# A nanobody against bacterial topoisomerase II

A tyrosine on a helix of bacterial topoisomerase II sits at the centre of this site, offering a nanobody both an aromatic ring and a backbone for hydrogen bonding.

Target sequence: MMETVRFRLNLSAEKMLAYYQGAAQQVVARASDGRRVQFPAQWLRRFVTAEGVTGLFEMRFGADRKLIDLQRIAD

Starting nanobody: QLQLVESGGGLVQAGGSLRLSCTASGSPNVMGWFRQGPGKEREFVAVILWVTGLAYYVDSVKGRFTISRDNAKNTLYLQMNSLKSEDTAVYYCAASLGWNLSNPYWGKGTRVTVSS

Structure prediction before any mutation:
């Protein structure tokens, strides 16, 4: 069984610093449906810019809560 | 395996400048600088994402220090301007083949002493 959740991120460049220096490992966000989403910051690495990580994201994961896909679907 | 060789440390008066270098033997994805002052724990200074050149700094060095790299020479730099006595430390090059510096390869360090 597959689940999909959408959430907005607005992580500044300075917030991303904690992840890159190794001081923090997890990102916590609130989904549009109210669910708490927590995942390894490593999953954001391909979305990083000079401004940090921003946008609307869609996460798909399986029954064992394994990530299937993470996409940035809008600004 | 990454091997890291730092250079450029030395004695400098407050307000002065130094440039540190670190040459890597492999192909790092993330590199950075840490420092350890007398009687203190090692602390983060700056990080650069190797491919993109995106860089992040600890607040205490923003505007004074610049991290950069030369892909052709596989060399990391730290330009340190407007040095203060609190910048006195052994500076360590760090590198990772992963996504961050939580468990990096370390250089042996280069000593920077800032006199007043």
């Amino acid at each position: 069984m597959m689940e999909t959740v959408r959430f907005r991120l607005n992580l500044s460049a300075e917030k991303m610093l904690a992840y890159y220096q190794g001081a923090a490992q997890q990102v916590v966000a609130r989904a549009s449906d109210g669910r708490r989403v927590q995942f390894p910051a490593q999953w954001l690495r391909r979305f990083v810019t000079a401004e940090g990580v921003t946008g609307l994201f869609e996460m798909r994961f399986g029954a064992d809560r394994k990530l299937i896909d993470l996409q940035r679907i809008a600004d | 395996q990454l091997q890291l060789v730092e250079s450029g440390g030395g004695l400098v008066q407050a307000g002065g400048s130094l440039r540190l270098s670190c040459t890597a033997s492999g192909s790092p994805n993330v590199m950075g600088w840490f420092r350890q002052g007398p009687g203190k724990e090692r602390e983060f200074v700056a990080v650069i994402l190797w491919v993109t050149g995106l860089a992040y700094y600890v607040d205490s060095v923003k505007g004074r220090f610049t991290i950069s790299r030369d892909n052709a020479k596989n060399t990391l730099y730290l330009q340190m301007n407007s040095l203060k006595s609190e910048d006195t430390a052994v500076y360590y090059c760090a590198a990772s083949l992963g996504w961050n510096l939580s468990n990096p390869y370390w250089g042996k360090g280069t000593r920077v002493t800032v006199s007043s």

Every statement about binding here rests on a predicted interface, so structures and outcomes alike are computed, not measured. Numbering is sequential along each chain.

At the start, binder Val47, Leu49, Tyr56, Trp99, Asn100 and Leu101 surround that tyrosine, target Tyr20. Each candidate is built from the current lead, the best design so far, and compared with it.

## CDR2 and its neighbours

What happens with phenylalanine in place of Leu54 and lysine in place of Tyr56? Predicted binding is reduced. In the current lead, binder Leu54 rests on the target's Val48–Ala50 loop, and Tyr56 covers target Ala13, Leu17 and Tyr20. The candidate has no reliable pose, and the swaps' effects cannot be separated.

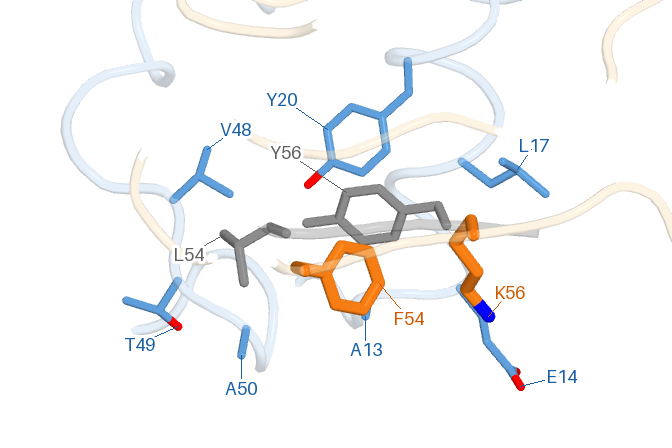
Lys56 and Phe54 near target Leu17, Tyr20 and Thr49, with old side chains gray, new ones orange and target residues blue. Dashes in these pictures mark polar contacts in a single prediction; a bond that most other predictions lack is treated as absent in the text.

What about arginine in place of Tyr56, with valine in place of Leu101? This is a poorer predicted binder, with no dependable pose. Valine could in principle keep Leu101's backbone hydrogen bond to target Tyr20, so the likelier problem is arginine's charge against a hydrophobic helix face.

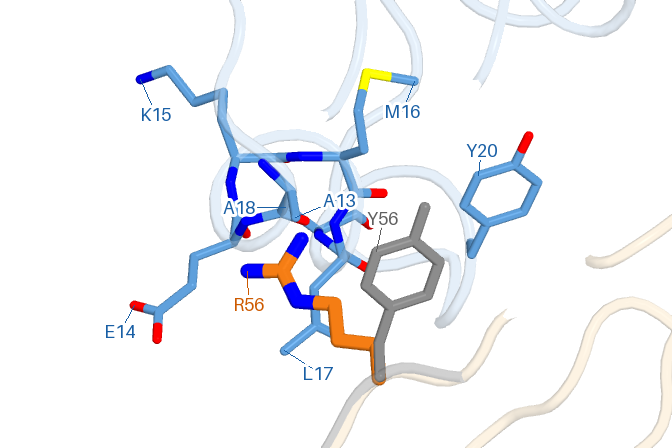
Arg56, overlaid on the earlier pose, near target Ala13, Leu17 and Tyr20.

How does isoleucine in place of Leu54 fare alongside lysine in place of Tyr56? The modelled interaction gets weaker, and the new contacts are uncertain. Each candidate so far puts a positive charge at binder position 56, suggesting a shared cause.

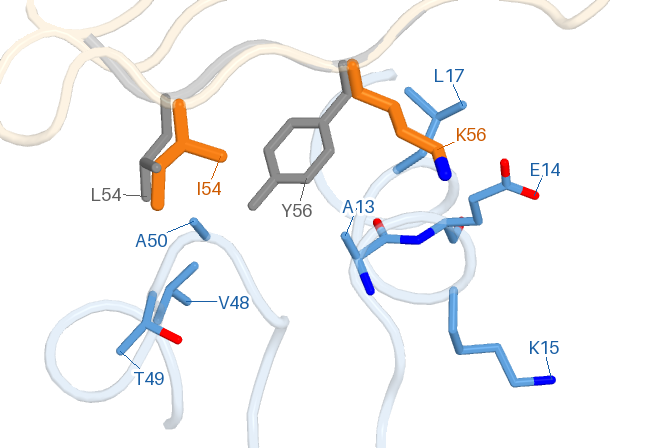
Lys56 and Ile54, overlaid on the earlier pose, near target Leu17 and Thr49.

And valine in place of Leu54, alone? It is predicted to stabilize the complex and becomes the current lead. Val54 touches only target Thr49, but binder Leu49 now reaches target Val48, while Tyr56 adds target Met16 and Val48. The shorter side chain may let its neighbours settle closer.

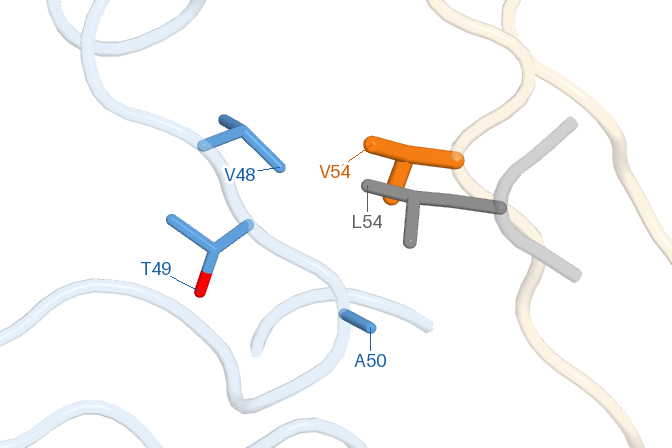
Val54 beside target Val48, Thr49 and Ala50.

What follows from isoleucine in place of Tyr56 and tyrosine in place of Trp99? Predicted binding is sharply reduced. In the current lead, Tyr56 spans the target's helix and loop, while Trp99 lies against target Tyr19, Tyr20, Ala41 and Gln42. No convincing pose remains, perhaps because both replacements cover less surface.

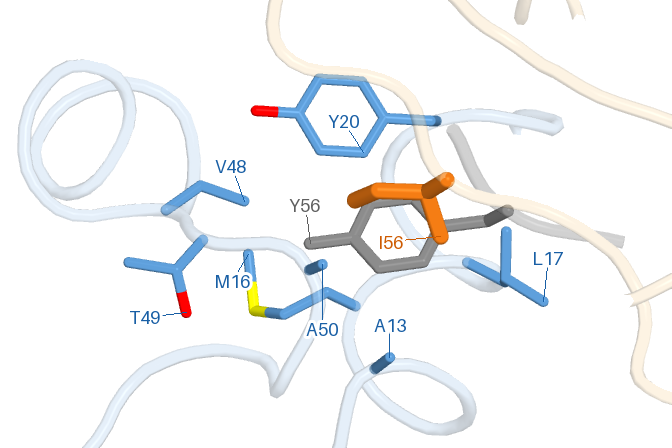
Ile56 with target Met16, Leu17, Tyr20 and Val48.

How about aspartate in place of Val51 and isoleucine in place of Val54? The modelled interaction gets stronger, and both swaps are kept. Ile54 adds target Val48, which binder Leu49 releases, and binder Leu101 meets target Gln21. Position 51 makes no lasting contact before or after, so contacts do not explain its role.

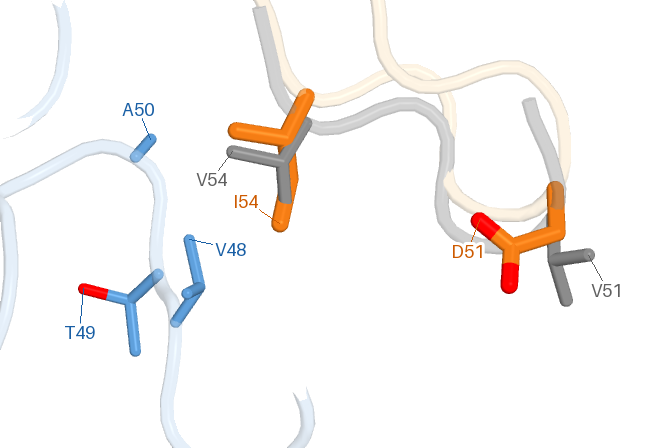
The Ile54 and Asp51 swaps, with target Val48, Thr49 and Ala50.

What do leucine in place of Ile54 and lysine in place of Leu101 do? They are predicted to destabilize the complex greatly, leaving no trustworthy pose. Ile54 had touched target Val48 and Thr49, as leucine does in the starting design. Suspicion therefore falls more on lysine, which replaces a hydrophobic contact with target Gln21.

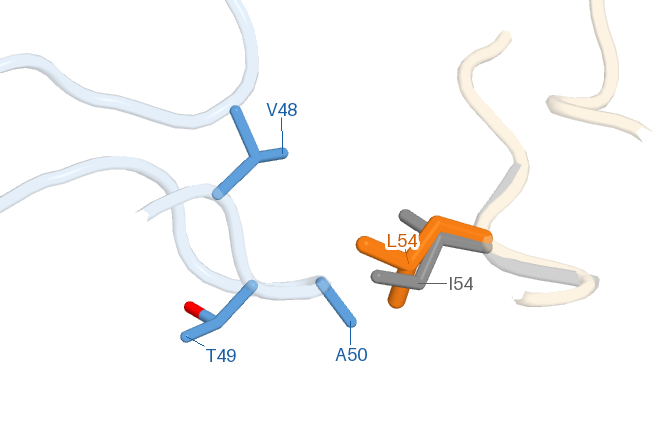
Leu54, overlaid on the earlier pose, near target Val48, Thr49 and Ala50.

What comes of isoleucine in place of Leu49 and phenylalanine in place of Tyr56? Predicted binding is improved, making this the current lead. Ile49 stays against target Tyr20. Phe56 gives up a hydrogen bond to target Thr49's backbone and contact with Ala50, but keeps target Ala13, Met16, Leu17, Tyr20 and Val48. The hydroxyl seems dispensable on this greasy patch, though either swap could supply the gain.

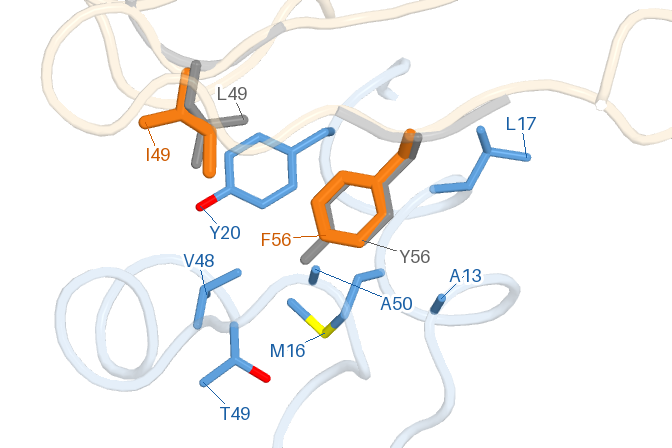
Phe56 and Ile49 with target Leu17, Tyr20 and Val48.

## CDR3 and the target helix

Does methionine in place of Asn100 matter? Yes, it is predicted to weaken binding greatly. Asn100 hydrogen-bonds to the backbone of target Tyr19 and leans on Tyr20. Methionine lacks the amide for that bond, which may be why the candidate finds no reliable pose.

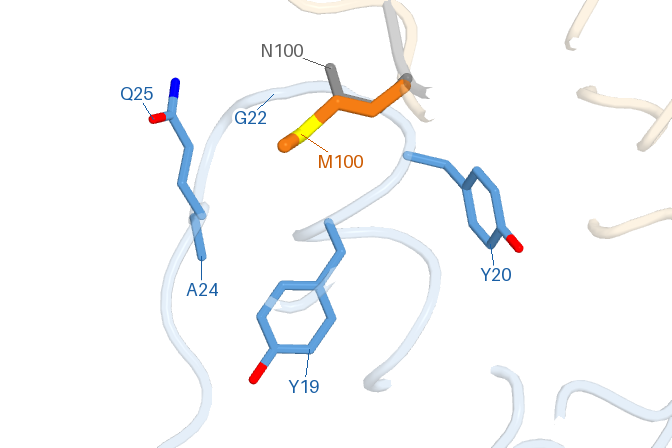
Met100 near target Tyr19, Tyr20 and Gln25.

What if glutamate goes in place of Ile49 and tyrosine in place of Asn100? The result is a far poorer predicted binder, of uncertain placement. Both original residues touch target Tyr20. A charge beside that ring and a bulky substitute for the amide could each be costly.

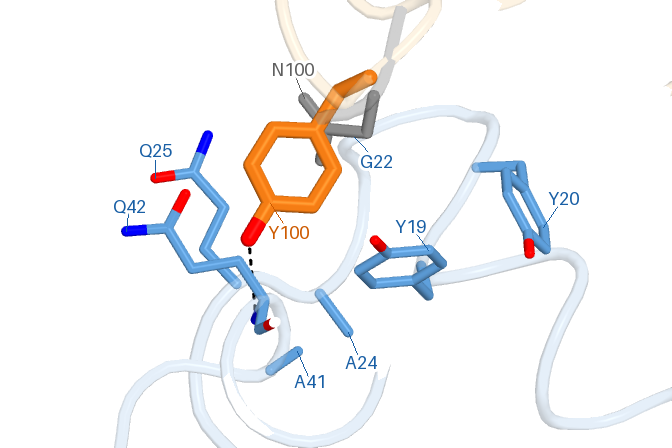
Tyr100 near target Tyr19, Tyr20 and Gln25.

How do glycine in place of Asn100 and phenylalanine in place of Leu101 compare? The modelled interaction gets much weaker. Gly100 only grazes target Tyr19 and Tyr20, losing the hydrogen bond. Phe101 keeps its backbone bond and presses on target Tyr20, and binder Trp99 gains target Met16, Arg45 and Val48, but this packing apparently cannot compensate.

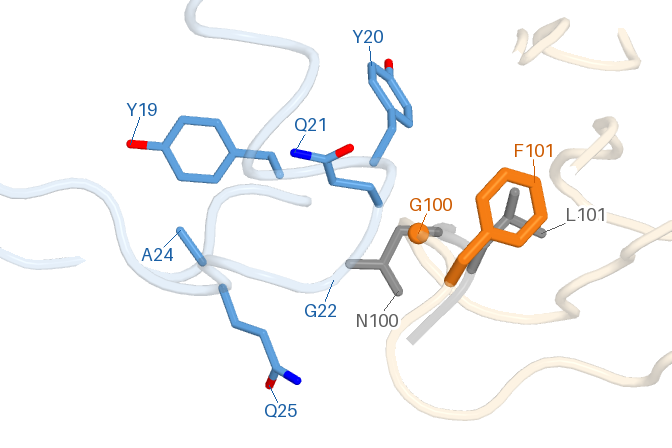
Phe101 and Gly100 beside target Tyr19, Tyr20 and Gln21.

And glutamate in place of Trp99, with asparagine in place of Leu101? Predicted binding is greatly reduced, and no dependable pose emerges. Replacing the broad ring against target Tyr19 and Tyr20 with a small acid is a plausible cause, although Asn101 may contribute.

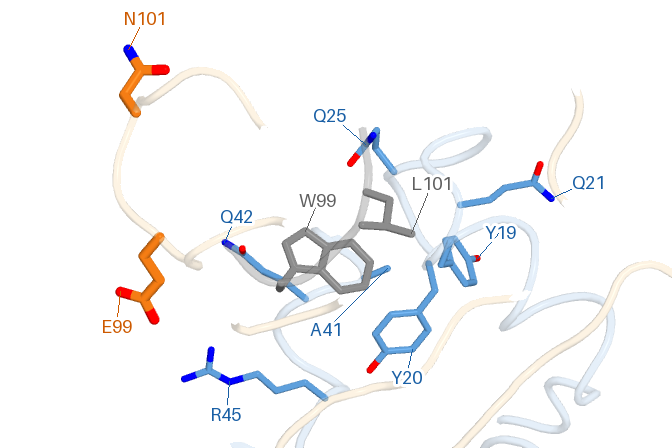
Glu99 and Asn101, overlaid on the earlier pose, near target Tyr19, Tyr20 and Gln42.

What does aspartate in place of Phe56 do? It is predicted to destabilize the complex severely. The binder can no longer be placed reliably, probably because a short, charged group cannot replace a ring against target Met16, Leu17 and Tyr20.

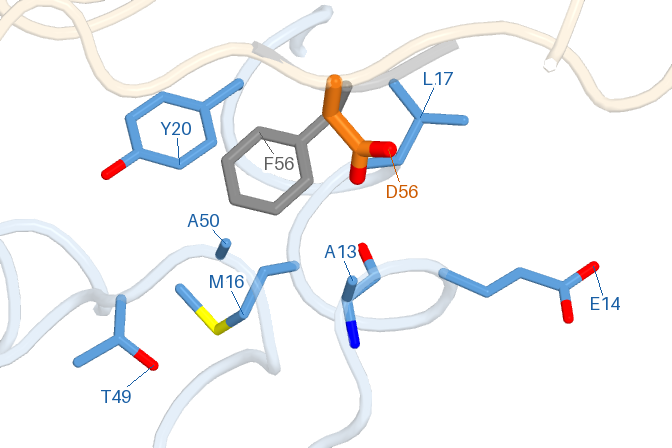
Asp56 near target Met16, Leu17 and Tyr20.

What about aspartate in place of Val47 and histidine in place of Asn100? This is a much poorer predicted binder, with unresolved contacts. Aspartate may bury a charge where valine met target Tyr20, and histidine may miss asparagine's bond to target Tyr19.

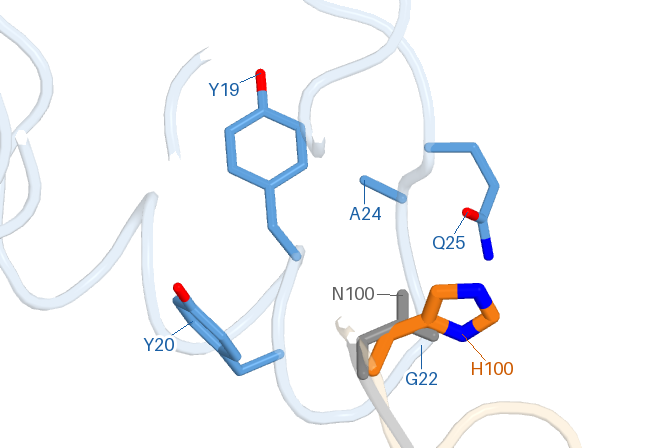
His100, overlaid on the earlier pose, near target Tyr19, Tyr20 and Gln25.

## The flanks of the site

What happens with leucine in place of Ile49 and valine in place of Ile54? The pair is predicted to strengthen binding and is carried forward. Val54 retreats to target Thr49 alone, while Leu49 extends from target Tyr20 to Arg45 and Val48. Target Arg45 also gains a salt bridge with binder Asp51 and a backbone hydrogen bond with binder Asn29, and binder Asp59 no longer sits near the like-charged target Glu14. Both swaps undo parts of earlier favorable pairs, suggesting that these positions depend on their surroundings.

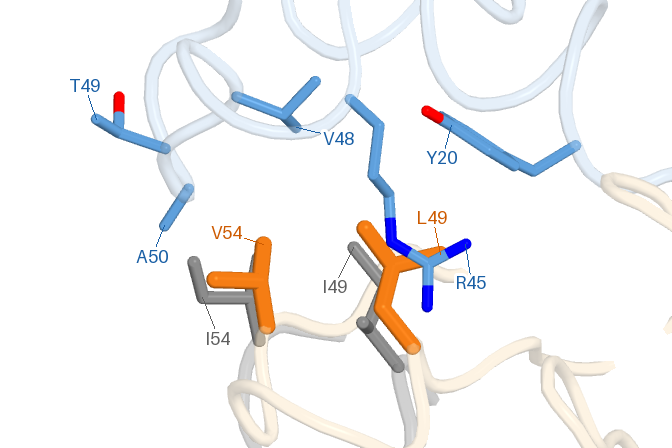
Leu49 and Val54 with target Tyr20, Arg45, Val48 and Thr49.

How do leucine in place of Asn29 and threonine in place of Ser102 fare? The modelled interaction gets far weaker. Leu29 loses the hydrogen bond to target Arg45, and Thr102 merely brushes target Gly22, where serine sat snugly. Binder Leu49 also loses target Arg45, and Trp99 and Asn100 lose target Gln25, hinting at a wider shift that either swap could cause.

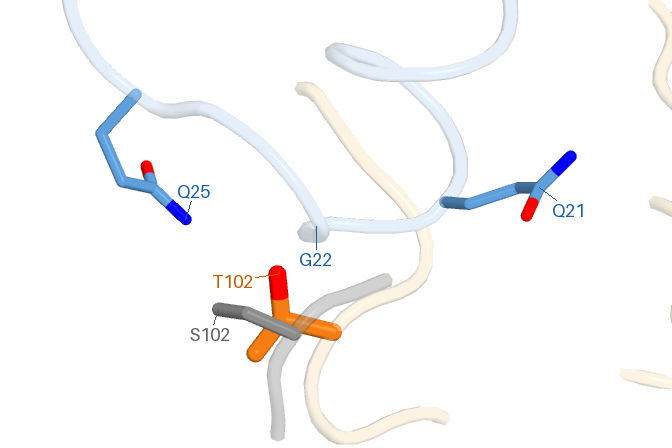
Thr102 near target Gln21, Gly22 and Gln25.

## The whole interface

The best design carries aspartate in place of Val51, valine in place of Leu54 and phenylalanine in place of Tyr56. It is a far better predicted binder than the start.

Its sequence: QLQLVESGGGLVQAGGSLRLSCTASGSPNVMGWFRQGPGKEREFVAVILWDTGVAFYVDSVKGRFTISRDNAKNTLYLQMNSLKSEDTAVYYCAASLGWNLSNPYWGKGTRVTVSS

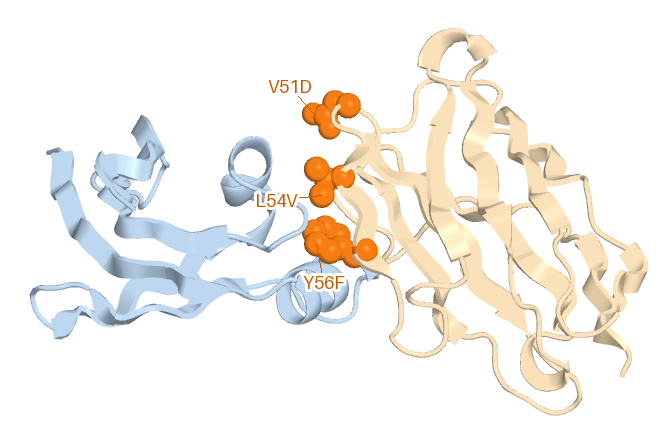
The final complex, with the target pale blue, the binder pale orange and side chains that differ from the start as orange spheres.

What does this target want from a binder? The predictions favor a hydrophobic cradle around target Tyr20, formed by binder Val47, Leu49 and the aromatic Phe56 and Trp99. Beside it, binder Asn100's compact amide and Leu101's main chain hydrogen-bond to the target backbone. On the flanks, they favor a modest valine at 54 paired with Leu49, Asp51 and Asn29 facing target Arg45, and small Ser102 against target Gly22, though these were mostly tested in pairs.

The clearest things to avoid are a charge at binder position 56 and the loss of Asn100. Charges at 47, 49, 99 and 101 also accompany much weaker predicted binding, although each comes with a second swap.